# Fitting an antibody to ribosomal protein uL29

A lone phenylalanine stands out from a largely helical site rich in glutamate and lysine. It belongs to our target, large ribosomal subunit protein uL29 from Bacteroidota, and the binder facing it is an antibody Fv.

Target sequence: MKNSEIQALSESEIIERIAAEQEKLTKLRFAHAISPIENPNRISETRKLIARLKTFLTAKQLAK

Starting design: VH: QVQLVQSGAEVKKPGSSVKVSCKASGGSLSKYTVSWVRQAPGQGLEYLGEVDVKFGTANYNKKFKGRVTITADKSTSTAYMELSSLRSEDTAVYYCAREGEYTSGDGGAMAYWGQGTMVTVSS VL: DVVMTQSPLSLPVTLGQPASISCRSSQSFVSPEGILYINWFQQRPGQSPRRLIYKGSNRASGVPDRFSGSGSGTDFTLKISRVEAEDVGVYYCMQDLVPPYTFGQGTKLEIK

All structures and outcomes here are computed, not measured, with each change judged by how a model rates the predicted interface. Antibody residues carry a VH or VL label and are numbered sequentially along each chain; unlabelled residues belong to the target. Each change is made to the working design, the best one so far.

## VH CDR2 and the target's N-terminal end

VH Phe55 rests against the target's Met1 and Arg17. What does glutamine in its place do?

Prediction: The modelled interface holds steady, and phenylalanine stays. Glutamine only grazes Arg17, Glu21 and Lys24, while VL Tyr37 gains a hydrogen bond to Glu23. The ring's contacts appear dispensable at this stage.

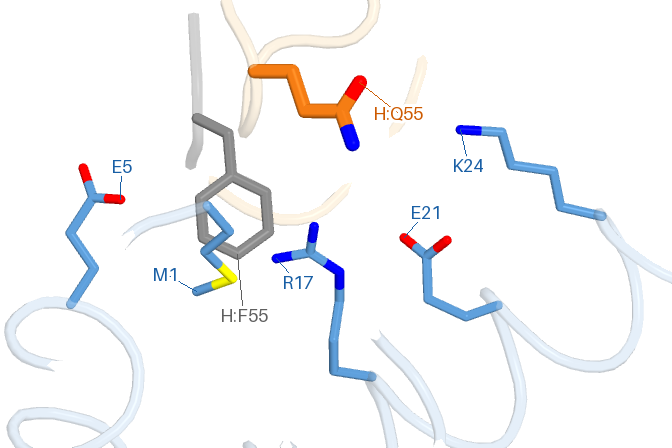
Glutamine (orange) in place of VH Phe55 (gray), with target residues Met1, Arg17, Glu21 and Lys24 in blue. These views use one predicted model apiece and draw its polar contacts as dashes; only those that persist from model to model count as bonds in the text.

What about serine in place of VH Phe55, a much smaller neighbor for Met1 and Arg17?

Prediction: Expected binding is about the same, so the change is set aside. Serine makes no lasting target contact, which again suggests that little depends on this side chain in the starting design.

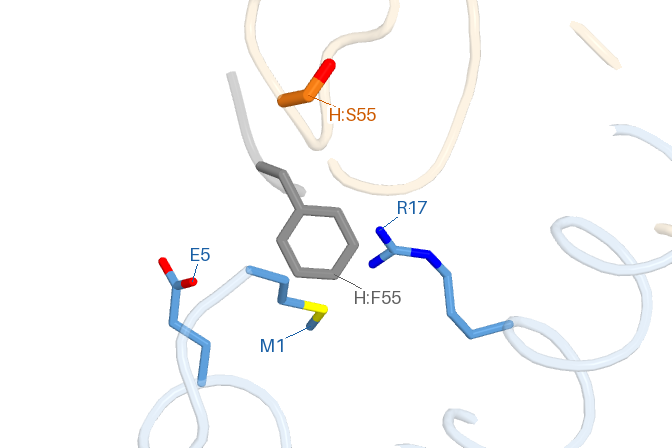
Serine in place of VH Phe55, with the target's Met1, Glu5 and Arg17.

## The VL loops

VL Ser28, in CDR1, just brushes Ile34. How does isoleucine fare in its place?

Prediction: The modelled complex is about as stable as before, and serine remains. Isoleucine also only skims Ile34, probably sitting too far out to bury its extra hydrocarbon.

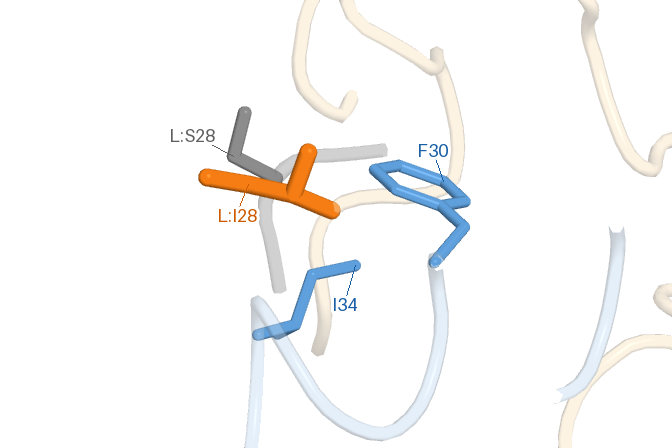
Isoleucine in place of VL Ser28, with the target's Phe30 and Ile34.

VL Lys55, in CDR2, forms a salt bridge with Glu23. What happens with tyrosine in its place?

Prediction: There is no clear shift in computed binding, and lysine is retained. Tyrosine lies against Glu23 and hydrogen-bonds to it, which may compensate for the lost charge pair.

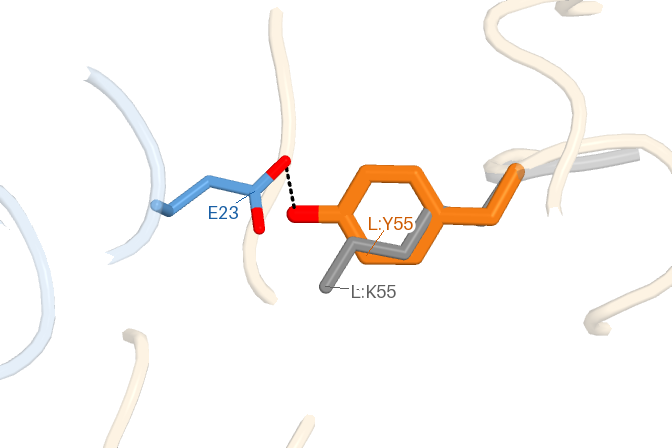
Tyrosine in place of VL Lys55, with the target's Glu23.

## Along the helix, from Glu13 to Ile34

VH Tyr102, in CDR3, covers Ala19, Ala20 and Glu23 and makes a backbone hydrogen bond with Glu16. What follows from lysine in its place?

Prediction: The change is predicted to impair binding severely and is dropped. The model cannot place the antibody reliably, so no new contacts can be read. Small alanines leave room for a broad ring to lie on a helix, and a flexible, charged chain is plausibly a poor substitute.

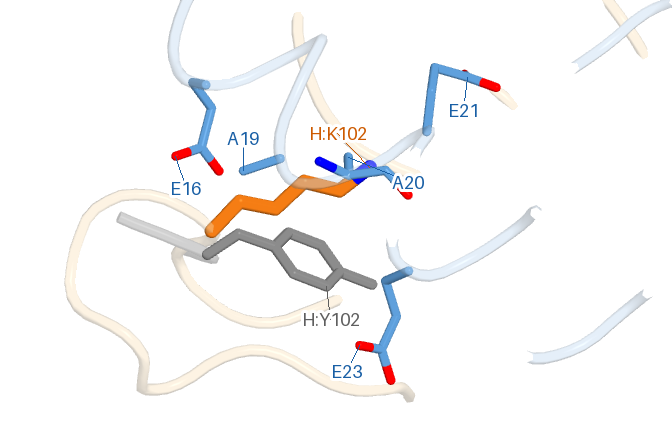
Lysine in place of VH Tyr102, laid onto the earlier design's pose with the target's Glu16, Ala19, Ala20 and Glu23.

VH Lys31, in CDR1, leans on Glu13. How does the interface respond to isoleucine in its place?

Prediction: The modelled interface improves, and this becomes the working design. Isoleucine touches both Glu13 and Glu16. Elsewhere, VL Lys55 gains packing against Glu23, while VH Thr103 loses its packing against Glu16. The old lysine forms no salt bridge, so this position may be better used to cover the glutamates' hydrocarbon stems.

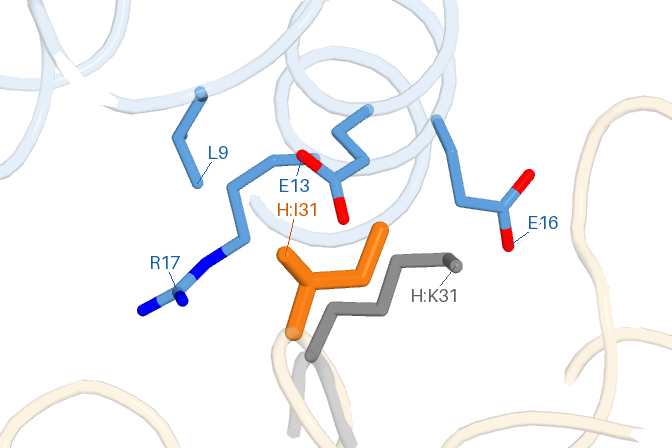
Isoleucine in place of VH Lys31, with the target's Leu9, Glu13, Glu16 and Arg17.

VH Gly108, in CDR3, has only a glancing contact with Glu23. What does leucine in its place bring?

Prediction: Leucine is predicted to destabilize the complex, so glycine stays. The new side chain presses on Glu23, and VH Thr103 regains its packing against Glu16, but VH Tyr102 loses its own. The added bulk may nudge the loop out of its preferred shape.

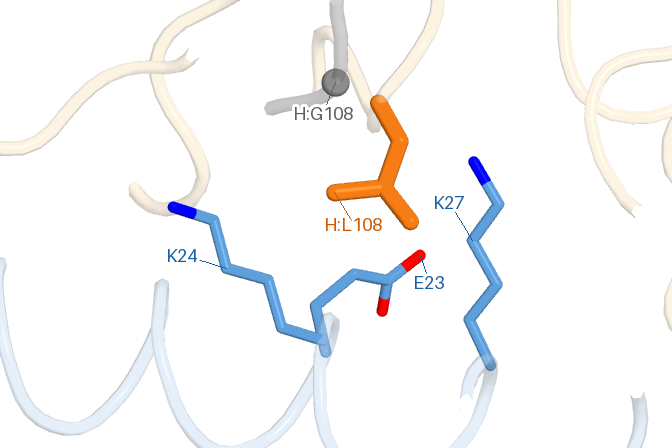
Leucine in place of VH Gly108, with the target's Glu23, Lys24 and Lys27.

VL Ser28 still scarcely reaches Ile34. Does threonine in its place make a difference?

Prediction: Modelled binding is essentially unchanged, and serine is kept. Threonine makes the same faint contact, while VL Lys55 loses its packing against Glu23. Both substitutions here point to a tolerant edge position.

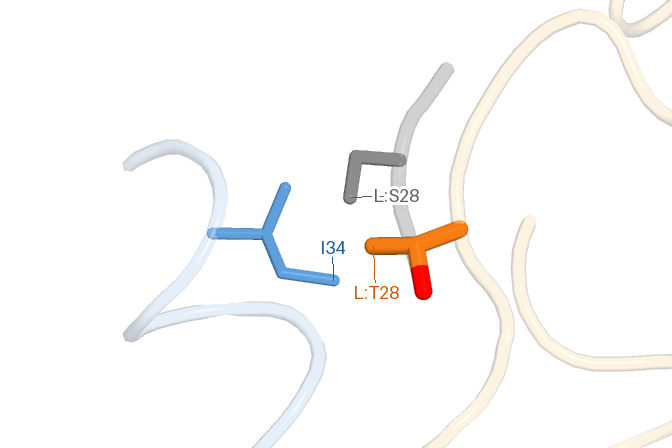
Threonine in place of VL Ser28, with the target's Ile34.

In the working design, VH Tyr102 lies across Glu16, Ala19, Ala20 and Glu23. What is the effect of asparagine in its place?

Prediction: The modelled interface deteriorates, and tyrosine remains. Asparagine keeps the backbone bond to Glu16, adds another hydrogen bond there and still touches Ala19, but gives up Ala20 and Glu23. VH Tyr32 loses a hydrogen bond to Glu16, and Arg17 exchanges contact with VH Phe55 for contacts with VH Ile31 and VH Lys54. Together with the lysine result, this suggests that the ring's broad coverage matters.

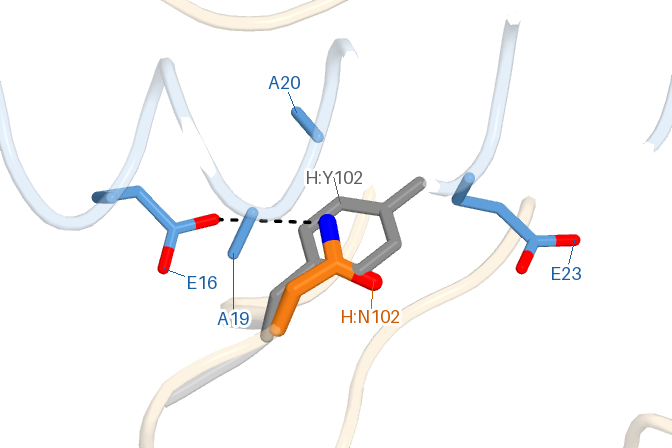
Asparagine in place of VH Tyr102, with the target's Glu16, Ala19, Ala20 and Glu23.

## Around Arg17 and Lys24

VH Thr33, in CDR1, has no consistent contact with the target. What happens with aspartate in its place?

Prediction: Aspartate is predicted to improve binding and joins the working design. It forms a salt bridge with Lys24, and VH Glu99 now pairs with both Arg17 and Lys24. VH Ile31 gains a backbone hydrogen bond with Arg17, although VH Phe55 loses its packing against Arg17 and VL Lys55 against Glu23. The likely benefit is a better charge match to the target's basic side chains.

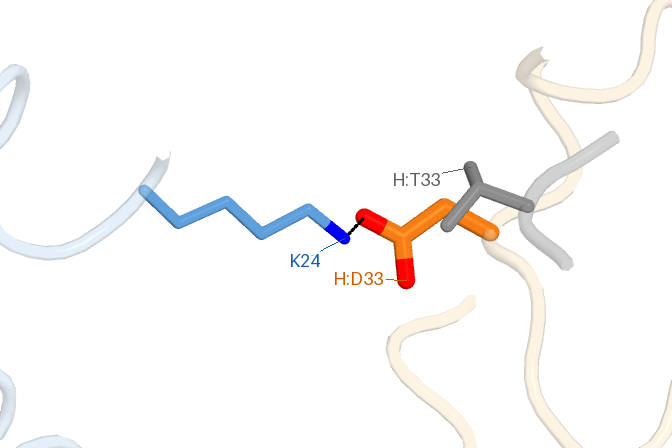
Aspartate in place of VH Thr33, with the target's Lys24.

VH Lys54, in CDR2, forms a salt bridge with Glu21 and a backbone hydrogen bond with Met1, and lies near the positive Arg17 and Lys24. How does leucine fare in its place?

Prediction: This change is predicted to stabilize the complex and is carried forward. Leucine nestles against Glu5, Leu9 and Arg17. VH Phe55 picks up Lys2 and Glu5, and VH Ser30 hydrogen-bonds to Glu13, while salt bridges from VH Lys74 to Glu5 and VH Glu99 to Arg17 disappear. Nonpolar packing and relief from repulsion seem to outweigh the lost charge pairs.

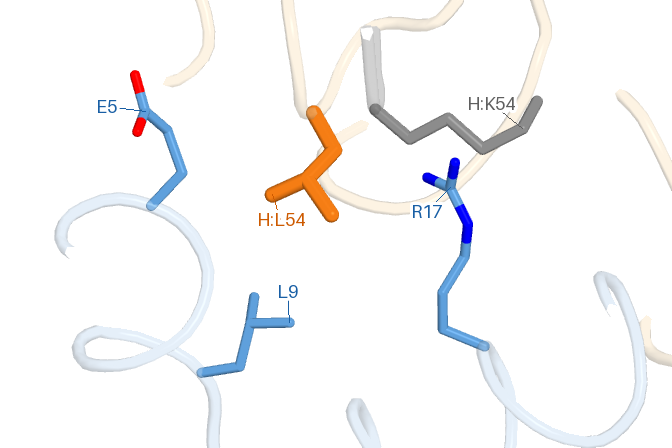
Leucine in place of VH Lys54, with the old binder laid onto the new pose beside the target's Glu5, Leu9 and Arg17.

VH Asp52 pairs with Arg17 and sits close to the like-charged Glu21. What does tyrosine in its place do?

Prediction: Tyrosine is predicted to impair binding, so aspartate stays. The new side chain rests on Arg17 and hydrogen-bonds to it. The salt bridges from VH Lys74 to Glu5 and VH Glu99 to Arg17 return, but VH Ser30 lets go of Glu13, VH Leu54 of Glu5, and VH Phe55 of Lys2. A small acid probably suits Arg17 while leaving its neighbors room.

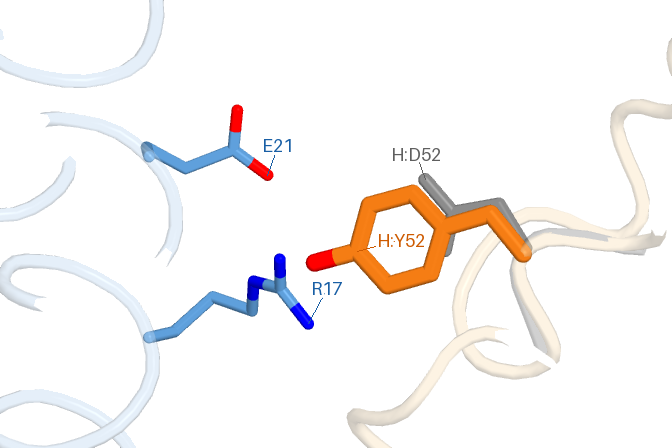
Tyrosine in place of VH Asp52, with the target's Arg17 and Glu21.

VH Leu54 contacts Glu5, Leu9 and Arg17. What about its isomer, isoleucine, in its place?

Prediction: The modelled interface deteriorates sharply, and leucine is retained. Isoleucine only grazes Glu5 and Arg17, and VH Phe55 comes away from Lys2 and Ile6. Since both side chains are hydrophobic, shape is the likely cause: isoleucine branches closer to the backbone and may not fit the same space.

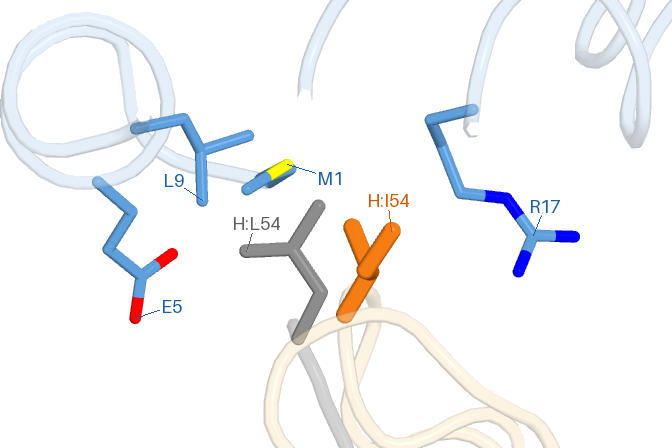
Isoleucine in place of VH Leu54, with the target's Met1, Glu5, Leu9 and Arg17.

## Facing Glu23 and Glu16

VL Lys55 now both lies against Glu23 and forms a salt bridge with it. How does arginine do in its place?

Prediction: Computed stability stays level, and lysine remains. Arginine reproduces both contacts, so either positive side chain appears to serve.

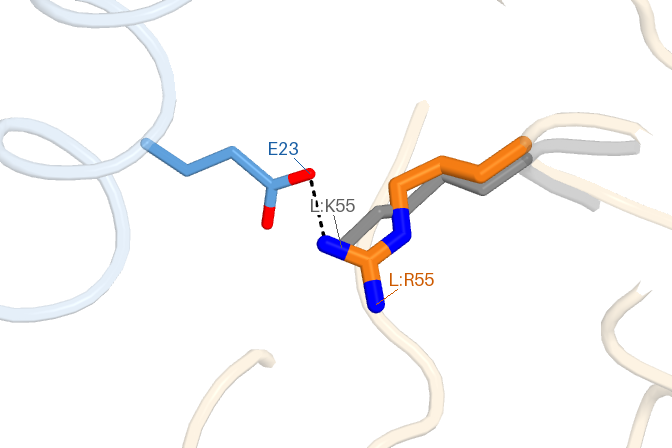
Arginine in place of VL Lys55, with the target's Glu23.

VH Glu101, in CDR3, lightly brushes Glu16. What follows from tyrosine in its place?

Prediction: The modelled interface neither improves nor deteriorates appreciably, and glutamate is kept. Tyrosine is just as marginal a partner for Glu16, suggesting that neither side chain contributes much.

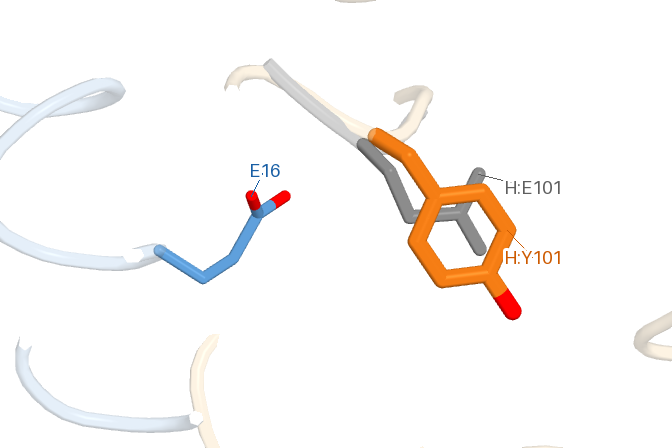
Tyrosine in place of VH Glu101, with the target's Glu16.

## The whole interface

The best design carries isoleucine in place of VH Lys31, aspartate in place of VH Thr33 and leucine in place of VH Lys54. Its interface is modelled with confidence, and it is predicted to bind far better than the starting design.

Final design: VH: QVQLVQSGAEVKKPGSSVKVSCKASGGSLSIYDVSWVRQAPGQGLEYLGEVDVLFGTANYNKKFKGRVTITADKSTSTAYMELSSLRSEDTAVYYCAREGEYTSGDGGAMAYWGQGTMVTVSS VL: DVVMTQSPLSLPVTLGQPASISCRSSQSFVSPEGILYINWFQQRPGQSPRRLIYKGSNRASGVPDRFSGSGSGTDFTLKISRVEAEDVGVYYCMQDLVPPYTFGQGTKLEIK

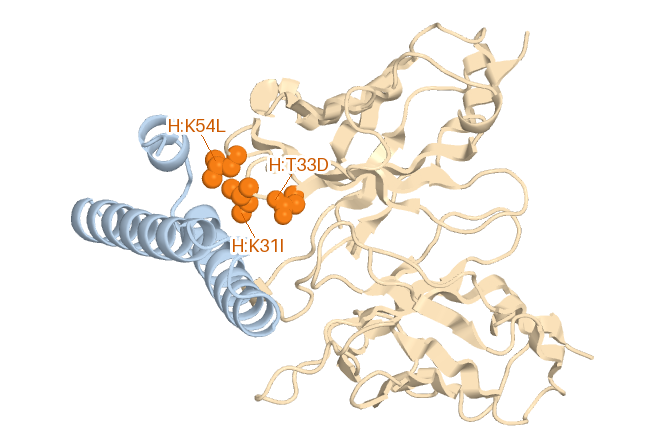
The final complex, with the target in pale blue, the binder in pale orange and the side chains that differ from the start as orange spheres.

Despite the site's many charges, the predictions favor well-shaped packing groups at key positions: isoleucine at VH 31 against Leu9, Glu13 and Glu16, leucine at VH 54 against Glu5, Leu9 and Arg17, and tyrosine at VH 102 over Ala19, Ala20 and Glu23. They also favor small acids with direct partners, at VH 33 for Lys24 and VH 52 for Arg17.

Other modelled contacts go untested. VH Glu99 pairs with Lys24, VH Thr103 hydrogen-bonds to Glu16, and VL Asp96 pairs with Lys27. The site's lone phenylalanine, Phe30, is cradled by VL Ser31, VL Pro32, VL Tyr37 and VL Leu97.

VL 28, VL 55 and VH 101 tolerate the changes tried. So does VH 55 early on, though its ring later lies against Lys2, Glu5, Ile6 and Leu49 and may no longer be expendable. The predictions argue against lysine or asparagine at VH 102, the bulk of leucine at VH 108 or tyrosine at VH 52, and treating isoleucine as interchangeable with leucine at VH 54.